# Mutating a minibinder against an XRE family regulator

The target was an XRE family transcriptional regulator from Sporomusaceae, or possibly one domain of it. Its binding site comprised a polar N-terminal region, an exposed strand, and a C-terminal helix bearing both hydrophobic and charged side chains.

Target sequence: MNDVGKRVLDLRQQKGWSQYKLYKLAEIGQTTLSEIESGKKVPTVTTLAKICKALEISLSDFFSEYETITANHHDDDIDKLPDHIKKELDIAKEFILYKHGIKKTSSDK

Starting binder, 78 residues: SPSLEILFGILASFKRAAKMLPPDLTDEEKDEVIADMNRVVRRFIAKDLPDLKDYAARMKFKGDFLEIKLLRRKPKNQ

The two are predicted to dock like this:
Amino acid sequence: MNDVGKRVLDLRQQKGWSQYKLYKLAEIGQTTLSEIESGKKVPTVTTLAKICKALEISLSDFFSEYETITANHHDDDIDKLPDHIKKELDIAKEFILYKHGIKKTSSDK
Amino acid sequence: SPSLEILFGILASFKRAAKMLPPDLTDEEKDEVIADMNRVVRRFIAKDLPDLKDYAARMKFKGDFLEIKLLRRKPKNQ
């Protein structure tokens, strides 16, 4: 029903941004962004303008239409990747797993 | 489309990698994983799959499972 929050989430993820980067650049609260993206809260016009400015998009771009593409081949396609892509992907995956997999249950971030 | 099959393989590889992460990541840590994965996806699209420039991945953890949906931005009218 209310797709504004989902749109904010999608656009942020499309940029490869964490919530931290967006709410800092938009100068809004962490809870505000989290509740907007979950659909718990509808942003005010002022808040939406701050978000769009941080994302460096116009209102036209914010309301661009998207369609979901159903993907039925995920697990079957890993072994079919071209070698040059598979090698580069393996490096990226190992970096992501190292960065996030070695972190422990520390209260300090 | 050969390009779409490659993108599906990249996304499937990330779903498998997500299962190797610690099971107790906070929501903020999960969000950082998603940000990193999406940066990689964008790099592959720009470099190797330019015909998919209007595609993006939506990622969400449901428990320890990474759900990935592929989105395509419709072209703007003239």
């Amino acid at each position: 029903m209310n797709d504004v929050g989902k749109r904010v989430l999608d656009l942020r993820q499309q940029k490869g941004w964490s919530q931290y980067k967006l709410y800092k650049l938009a100068e809004i609260g962490q809870t505000t962004l989290s509740e907007i993206e979950s659909g718990k809260k509808v942003p005010t016009v002022t808040t939406l303008a701050k978000i769009c400015k941080a994302l460096e998009i116009s209102l036209s771009d914010f309301f661009s239409e998207y369609e979901t593409i159903t993907a039925n081949h995920h697990d079957d396609d890993i072994d079919k990747l071209p070698d040059h892509i598979k090698k580069e992907l393996d490096i990226a995956k190992e970096f992501i797993l190292y960065k996030h997999g070695i972190k422990k249950t520390s209260s300090d971030k | 489309s050969p390009s779409l099959e490659i993108l599906f393989g990249i996304l499937a590889s990330f779903k498998r990698a997500a299962k190797m992460l610690p099971p107790d990541l906070t929501d903020e840590e999960k969000d950082e994983v998603i940000a990193d994965m999406n940066r990689v996806v964008r790099r592959f699209i720009a470099k190797d799959l330019p015909d998919l420039k209007d595609y993006a991945a939506r990622m969400k953890f449901k428990g320890d499972f990474l759900e990935i949906k592929l989105l395509r931005r419709k072209p703007k009218n003239q």

The binder's two helices lay against target Ile85, Leu89, Ile96 and Leu97, with the second also reaching target Arg12 to Gln19. Its second strand paired with target Glu65 to Ile69. All structures and outcomes here were predicted by computer, and none was measured at the bench. Each round mutated the incumbent, the best design up to that point.

## Round 1: R42Q

R42Q ranked better than the starting design and became the incumbent. In the second helix, binder Arg42 had hydrogen-bonded to the backbone of target Gln14 and rested against target Lys15. The glutamine simply lay against Gln14. Removing a positive charge beside a lysine may have outweighed the lost bond.

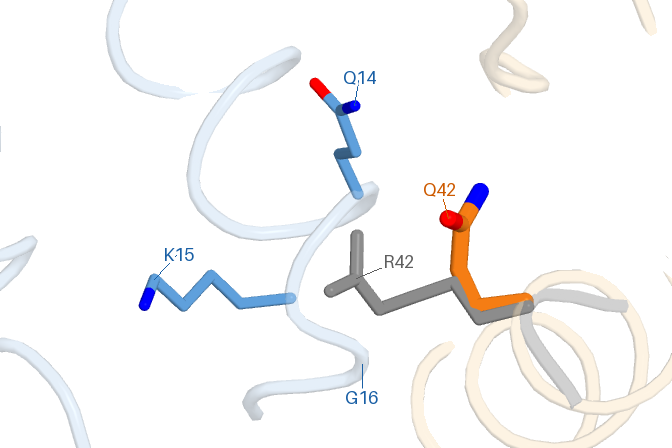
R42Q, with the old side chain gray, the new one orange, and target Gln14, Lys15 and Gly16 blue. Throughout, dashed lines are the polar contacts of just the one model drawn; the description keeps to bonds found in a majority of the models.

## Round 2: K15T/I34H/F44V/R73H

K15T/I34H/F44V/R73H greatly underperformed the incumbent in silico and was discarded. Binder Phe44 had covered target Ile85, Glu88 and Leu89, whereas the smaller valine reached only Ile85. Binder His34 lost target Gln13, binder His73 merely brushed target Tyr66, and binder Thr15 grazed the target's own His73. The binder also moved. Reduced hydrophobic coverage was a plausible cause, although no mutation was isolated.

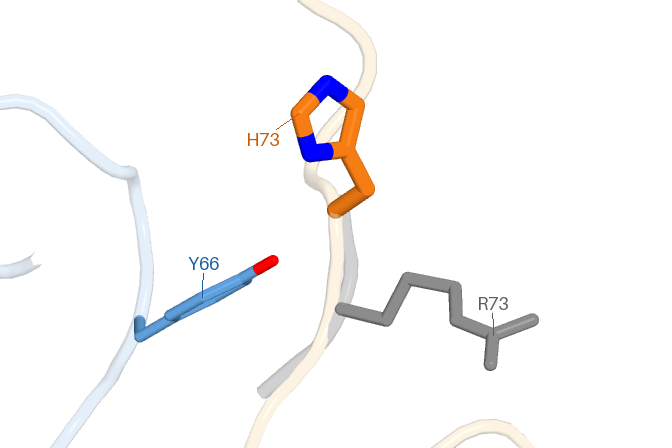
R73H near target Tyr66, with the old binder laid onto the new pose.

## Round 3: I6T/F8W/P22D/V40A

I6T/F8W/P22D/V40A ranked far worse, so the incumbent stayed. Binder Thr6 kept target Leu81 but lost Pro82 and Ile85, and binder Ala40 no longer reached target Ala92. In the binder's loop, Asp22 gave up the proline's contact with target Gly101. Binder Trp8 did settle against target Ala71 and His73, but in the altered pose this apparently could not offset the nonpolar contact lost elsewhere.

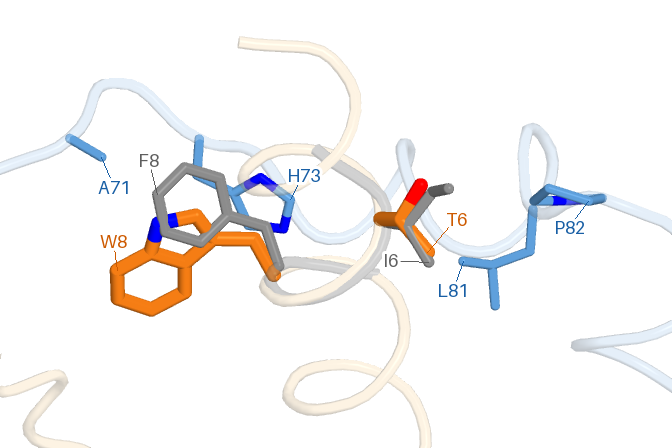
F8W and I6T near target Ala71, His73, Leu81 and Pro82, with the old binder superimposed on the new pose.

## Round 4: A12G/S13K/D31N/R72T

A12G/S13K/D31N/R72T was computed to be highly unfavorable and was dropped. Binder Ser13 had hydrogen-bonded to target Lys93; lysine put a like charge there, though it paired with target Asp90. D31N and R72T removed salt bridges to target Arg12 and Glu67, respectively. Binder Gly12, a poor helix former, lost target Ile78. Any of these changes could have contributed to the accompanying displacement of the binder.

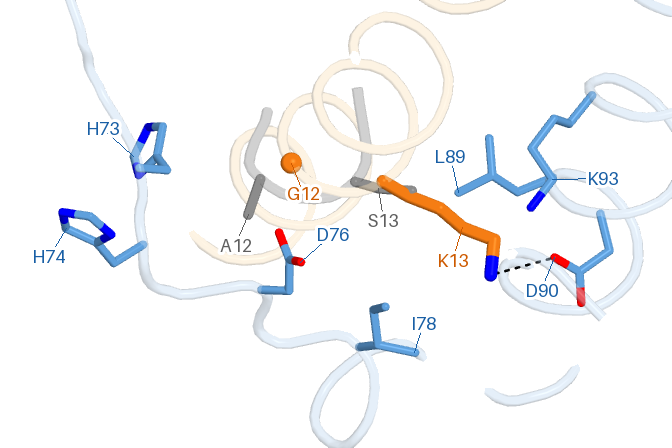
S13K and A12G with nearby target residues, including Ile78, Leu89, Asp90 and Lys93.

## Round 5: L25F/E32D/A35F/V40L

The L25F/E32D/A35F/V40L variant was expected to be a weaker binder and was not kept. Binder Phe25 gained target Ile102, and binder Leu40 spanned target Ala92 and Ile96. However, E32D removed a hydrogen bond to target Ser18, and A35F lost target Trp17. The binder slid off target Leu97, perhaps to accommodate the added bulk.

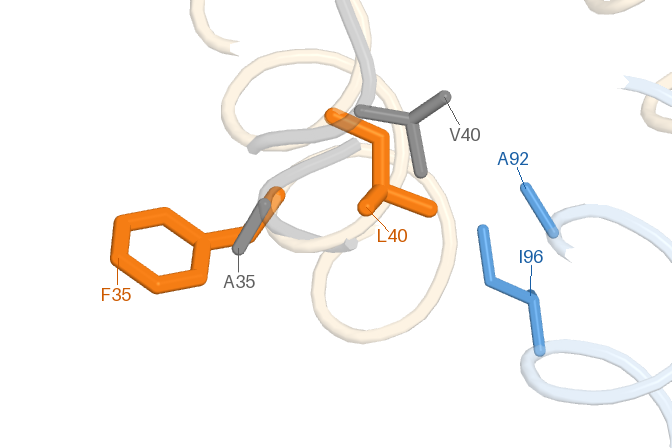
V40L and A35F with target Ala92 and Ile96, the old binder overlaid on the new pose.

## Round 6: S13Q/L21P/N38H/R39K

S13Q/L21P/N38H/R39K ranked far worse than the incumbent and was set aside. Binder Gln13 preserved the hydrogen bond to target Lys93. In the repositioned binder, however, Pro21, His38 and Lys39 had no lasting partners, where their predecessors had engaged target Leu97, Gln13 and Gly16, respectively. These losses seemed the likelier explanation.

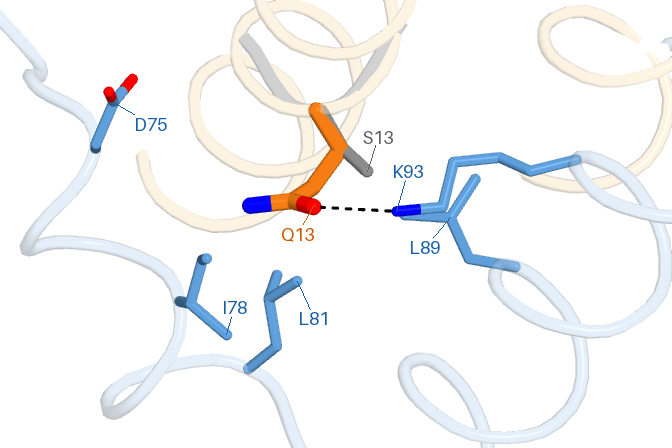
S13Q near target Ile78, Leu89 and Lys93, with the old binder laid onto the new pose.

## Round 7: F8R/F14L/D31E/V33I

F8R/F14L/D31E/V33I ranked about level with the incumbent, which was retained. Binder Glu31 preserved the salt bridge to target Arg12, binder Ile33 still met target His100, and binder position 8 remained peripheral. Binder Leu14 held target Leu89 but lost Lys93 and Ile96. The contacts did not explain why those losses cost so little.

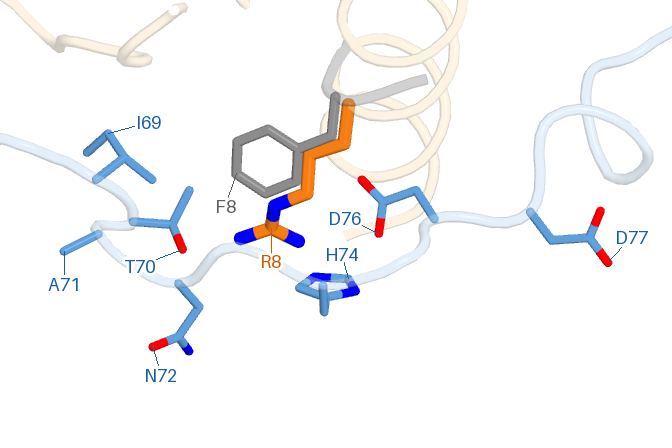
F8R with nearby target residues, including Ile69, Thr70, Ala71 and Asp77.

## Round 8: R58I

R58I underperformed in silico and was rejected. On the first strand, binder Arg58 had formed a salt bridge with target Asp10 while lying close to target Lys6. Isoleucine still touched Asp10 but could not pair with its charge. The salt bridge was probably worth more than relief from the neighboring positive charge.

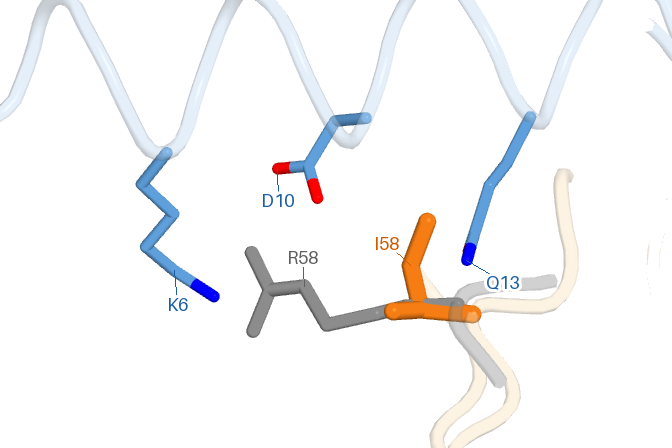
R58I beside target Lys6, Asp10 and Gln13.

## Round 9: F8Y

F8Y was computed to be roughly neutral and was not adopted. Binder Phe8, in the first helix, had only skimmed the target loop from Ile69 to Asp77. Tyrosine made firmer contact with target Ala71, but this edge of the interface seemed to contribute little.

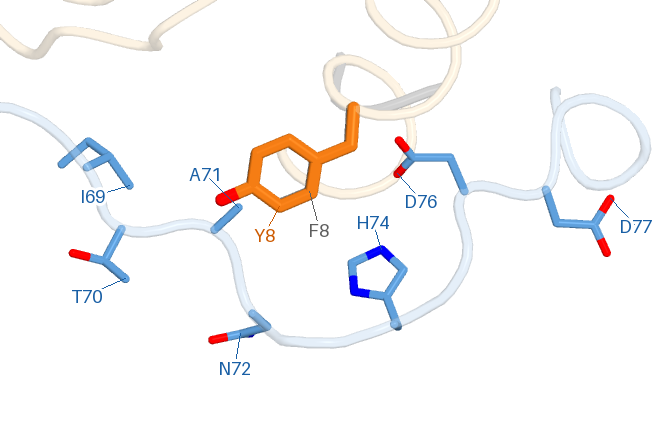
F8Y with nearby target residues, including Ile69, Ala71 and Asp77.

## Round 10: L21F

With L21F, the design ranked about the same, and the incumbent stood. Binder Leu21, in the loop between the helices, had leaned on target Leu97. Phenylalanine kept that contact and extended to target Ile96 and His100, suggesting that leucine already supplied the hydrophobic contact that mattered.

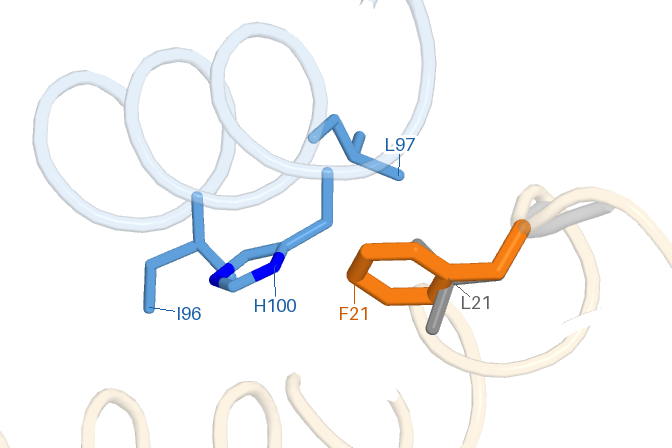
L21F beside target Ile96, Leu97 and His100.

## Round 11: A17E

A17E was computed to be unfavorable and was discarded. Binder Ala17 had sat against target Lys93, and glutamate added salt bridges to that lysine and target Lys104. Yet the binder moved, pulling its Met20 and Leu21 off target Leu97 and its Pro22 off target Gly101. The new charge pairs apparently did not repay the lost packing.

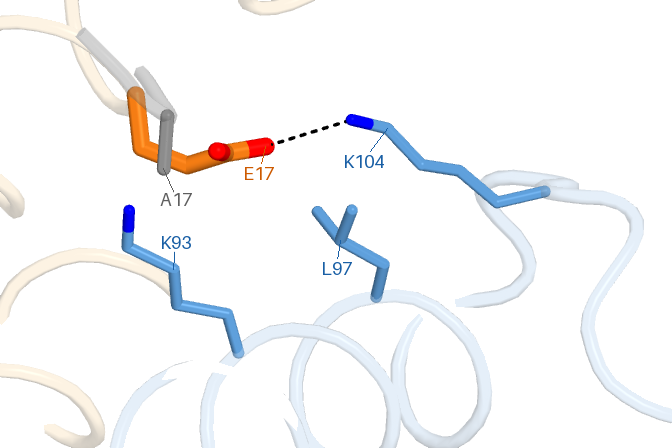
A17E beside target Lys93, Leu97 and Lys104.

## Round 12: L21E

L21E was expected to give a weaker binder, leaving the incumbent in place. The glutamate lay against target Thr105 instead of Leu97, and binder Phe14 lost target Ile96. Since phenylalanine had been tolerated here, the likely problem was a charged group at a hydrophobic patch.

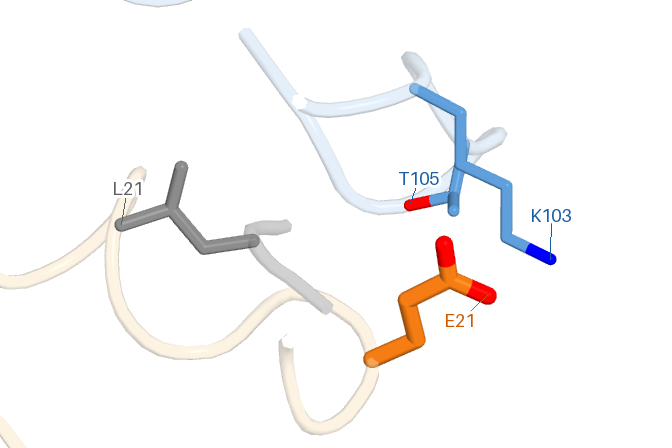
L21E near target Lys103 and Thr105, with the old binder superimposed on the new pose.

## Round 13: S13A

S13A ranked worse and was not carried forward. Alanine kept the contacts that binder Ser13 had made with target Ile78 and Leu89, but without a hydroxyl it could not hydrogen-bond to target Lys93. That bond therefore appeared useful, although retaining it had not rescued the variant in round 6.

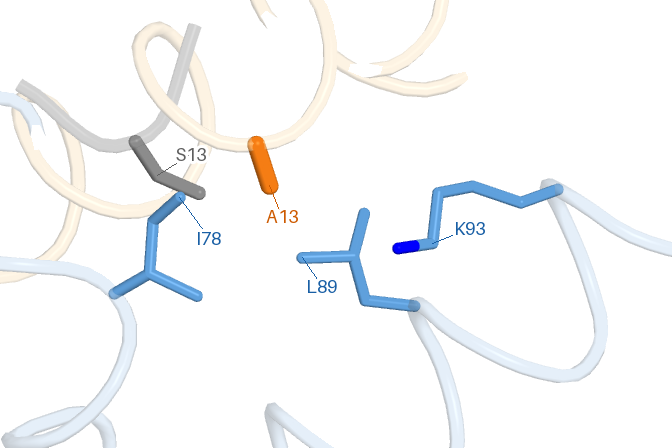
S13A beside target Ile78, Leu89 and Lys93.

## Round 14: G9L/M20K/A56M/R72E

G9L/M20K/A56M/R72E outperformed the incumbent in silico and replaced it. Where glycine had scarcely reached the target, binder Leu9 lay against target Asp77, Lys80 and Leu81. Binder Met56 kept target Gln14 and added Asp10 and Tyr66, while binder Lys20 maintained contact with target Leu97. Binder Glu72 lost the salt bridge to target Glu67 but preserved their backbone hydrogen bond. Better filling at positions 9 and 56 was a reasonable explanation, but neither mutation was tested alone.

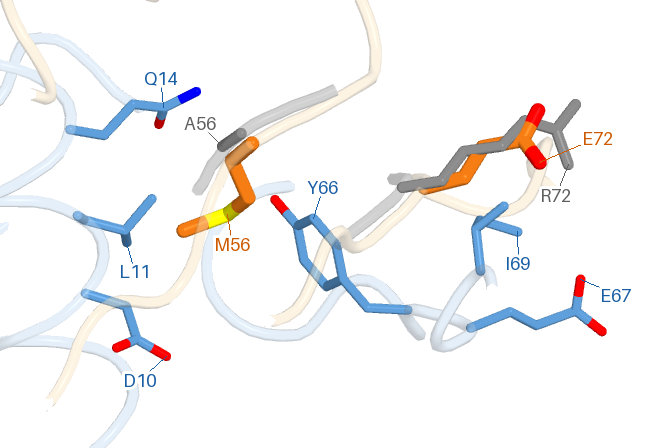
R72E and A56M with target Asp10, Leu11, Gln14, Tyr66, Glu67 and Ile69.

## Round 15: L9Y/E32P/D48E/E72K

L9Y/E32P/D48E/E72K underperformed the new incumbent by a wide margin in silico and was dropped. Binder Tyr9, Glu48 and Lys72 kept their predecessors' partners, and binder Pro32 met target His100, so local contacts explained little. The binder as a whole shifted, and its Lys20 and Leu21 left target Leu97. Proline may have strained the second helix, or tyrosine may have crowded its site.

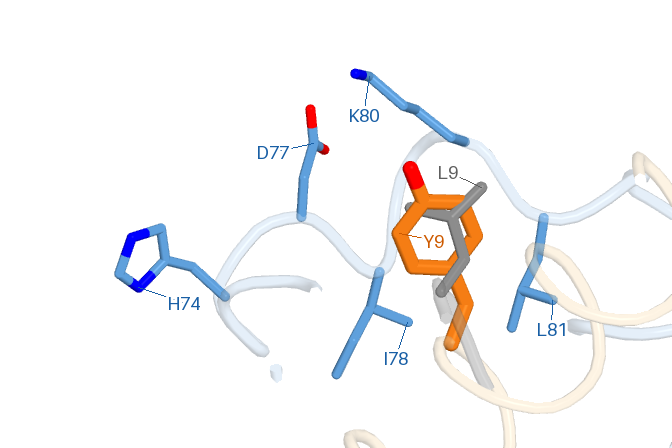
L9Y beside target His74, Asp77, Ile78, Lys80 and Leu81.

## Round 16: R39I

The R39I variant was expected to be a much weaker binder and was rejected. From the second helix, binder Arg39 had hydrogen-bonded to the backbone of target Gly16. Isoleucine found no stable partner, and the binder reoriented, losing contacts with target Leu81 and Leu97. Lysine had also lost Gly16 in round 6, so arginine's reach and hydrogen-bonding geometry may have mattered more than charge alone.

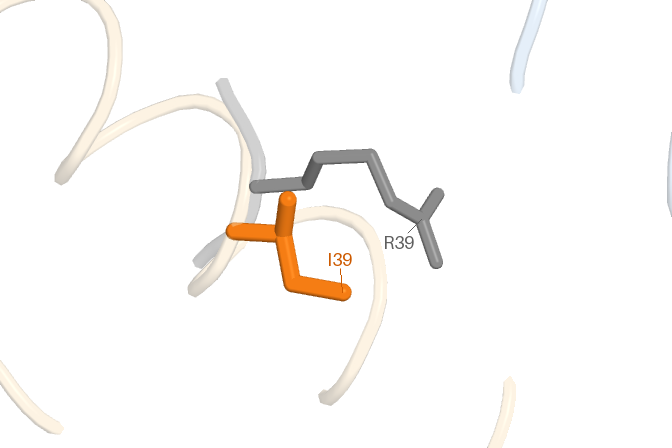
R39I with the old binder laid onto the new pose and no target residue close enough to be drawn.

## The final design: G9L/M20K/R42Q/A56M/R72E

The best design combined the mutations of rounds 1 and 14. It ranked far better than the start, and its interface was predicted with confidence.

Final sequence: SPSLEILFLILASFKRAAKKLPPDLTDEEKDEVIADMNRVVQRFIAKDLPDLKDYMARMKFKGDFLEIKLLERKPKNQ

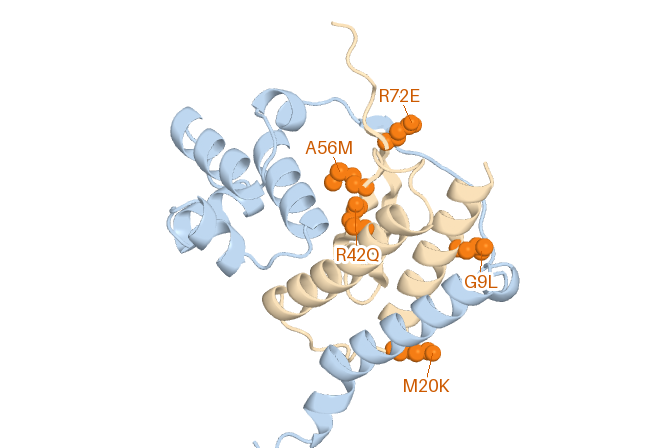
The final complex, with the target pale blue, the binder pale orange, and side chains that differ from the start as orange spheres.

## What this target wanted from a binder

The predictions favored hydrophobic coverage of the target from Leu81 to Leu97, supplied by binder Ile6, Ile10, Phe14, Leu21, Val40 and Phe44. Binder position 21 accepted leucine or phenylalanine, and every variant in which it lost target Leu97 ranked worse. Larger nonpolar side chains at binder positions 9 and 56 belonged to a favorable combination, while position 8 tolerated some variation.

Around this core, single mutations pointed to arginine at binder position 39 for the backbone of target Gly16, arginine at 58 for target Asp10, serine at 13 for target Lys93, and neutral glutamine at 42 beside target Gln14. Backbone pairing with target Glu67 survived every side chain tried at binder position 72.

The predictions disfavored glutamate at binder positions 17 and 21, nonpolar replacements at 13, 39 and 58, and combinations that shrank the hydrophobic side chains at 6, 40 or 44. New contacts, even salt bridges, brought no predicted gain when they came with a shift in the binder's pose.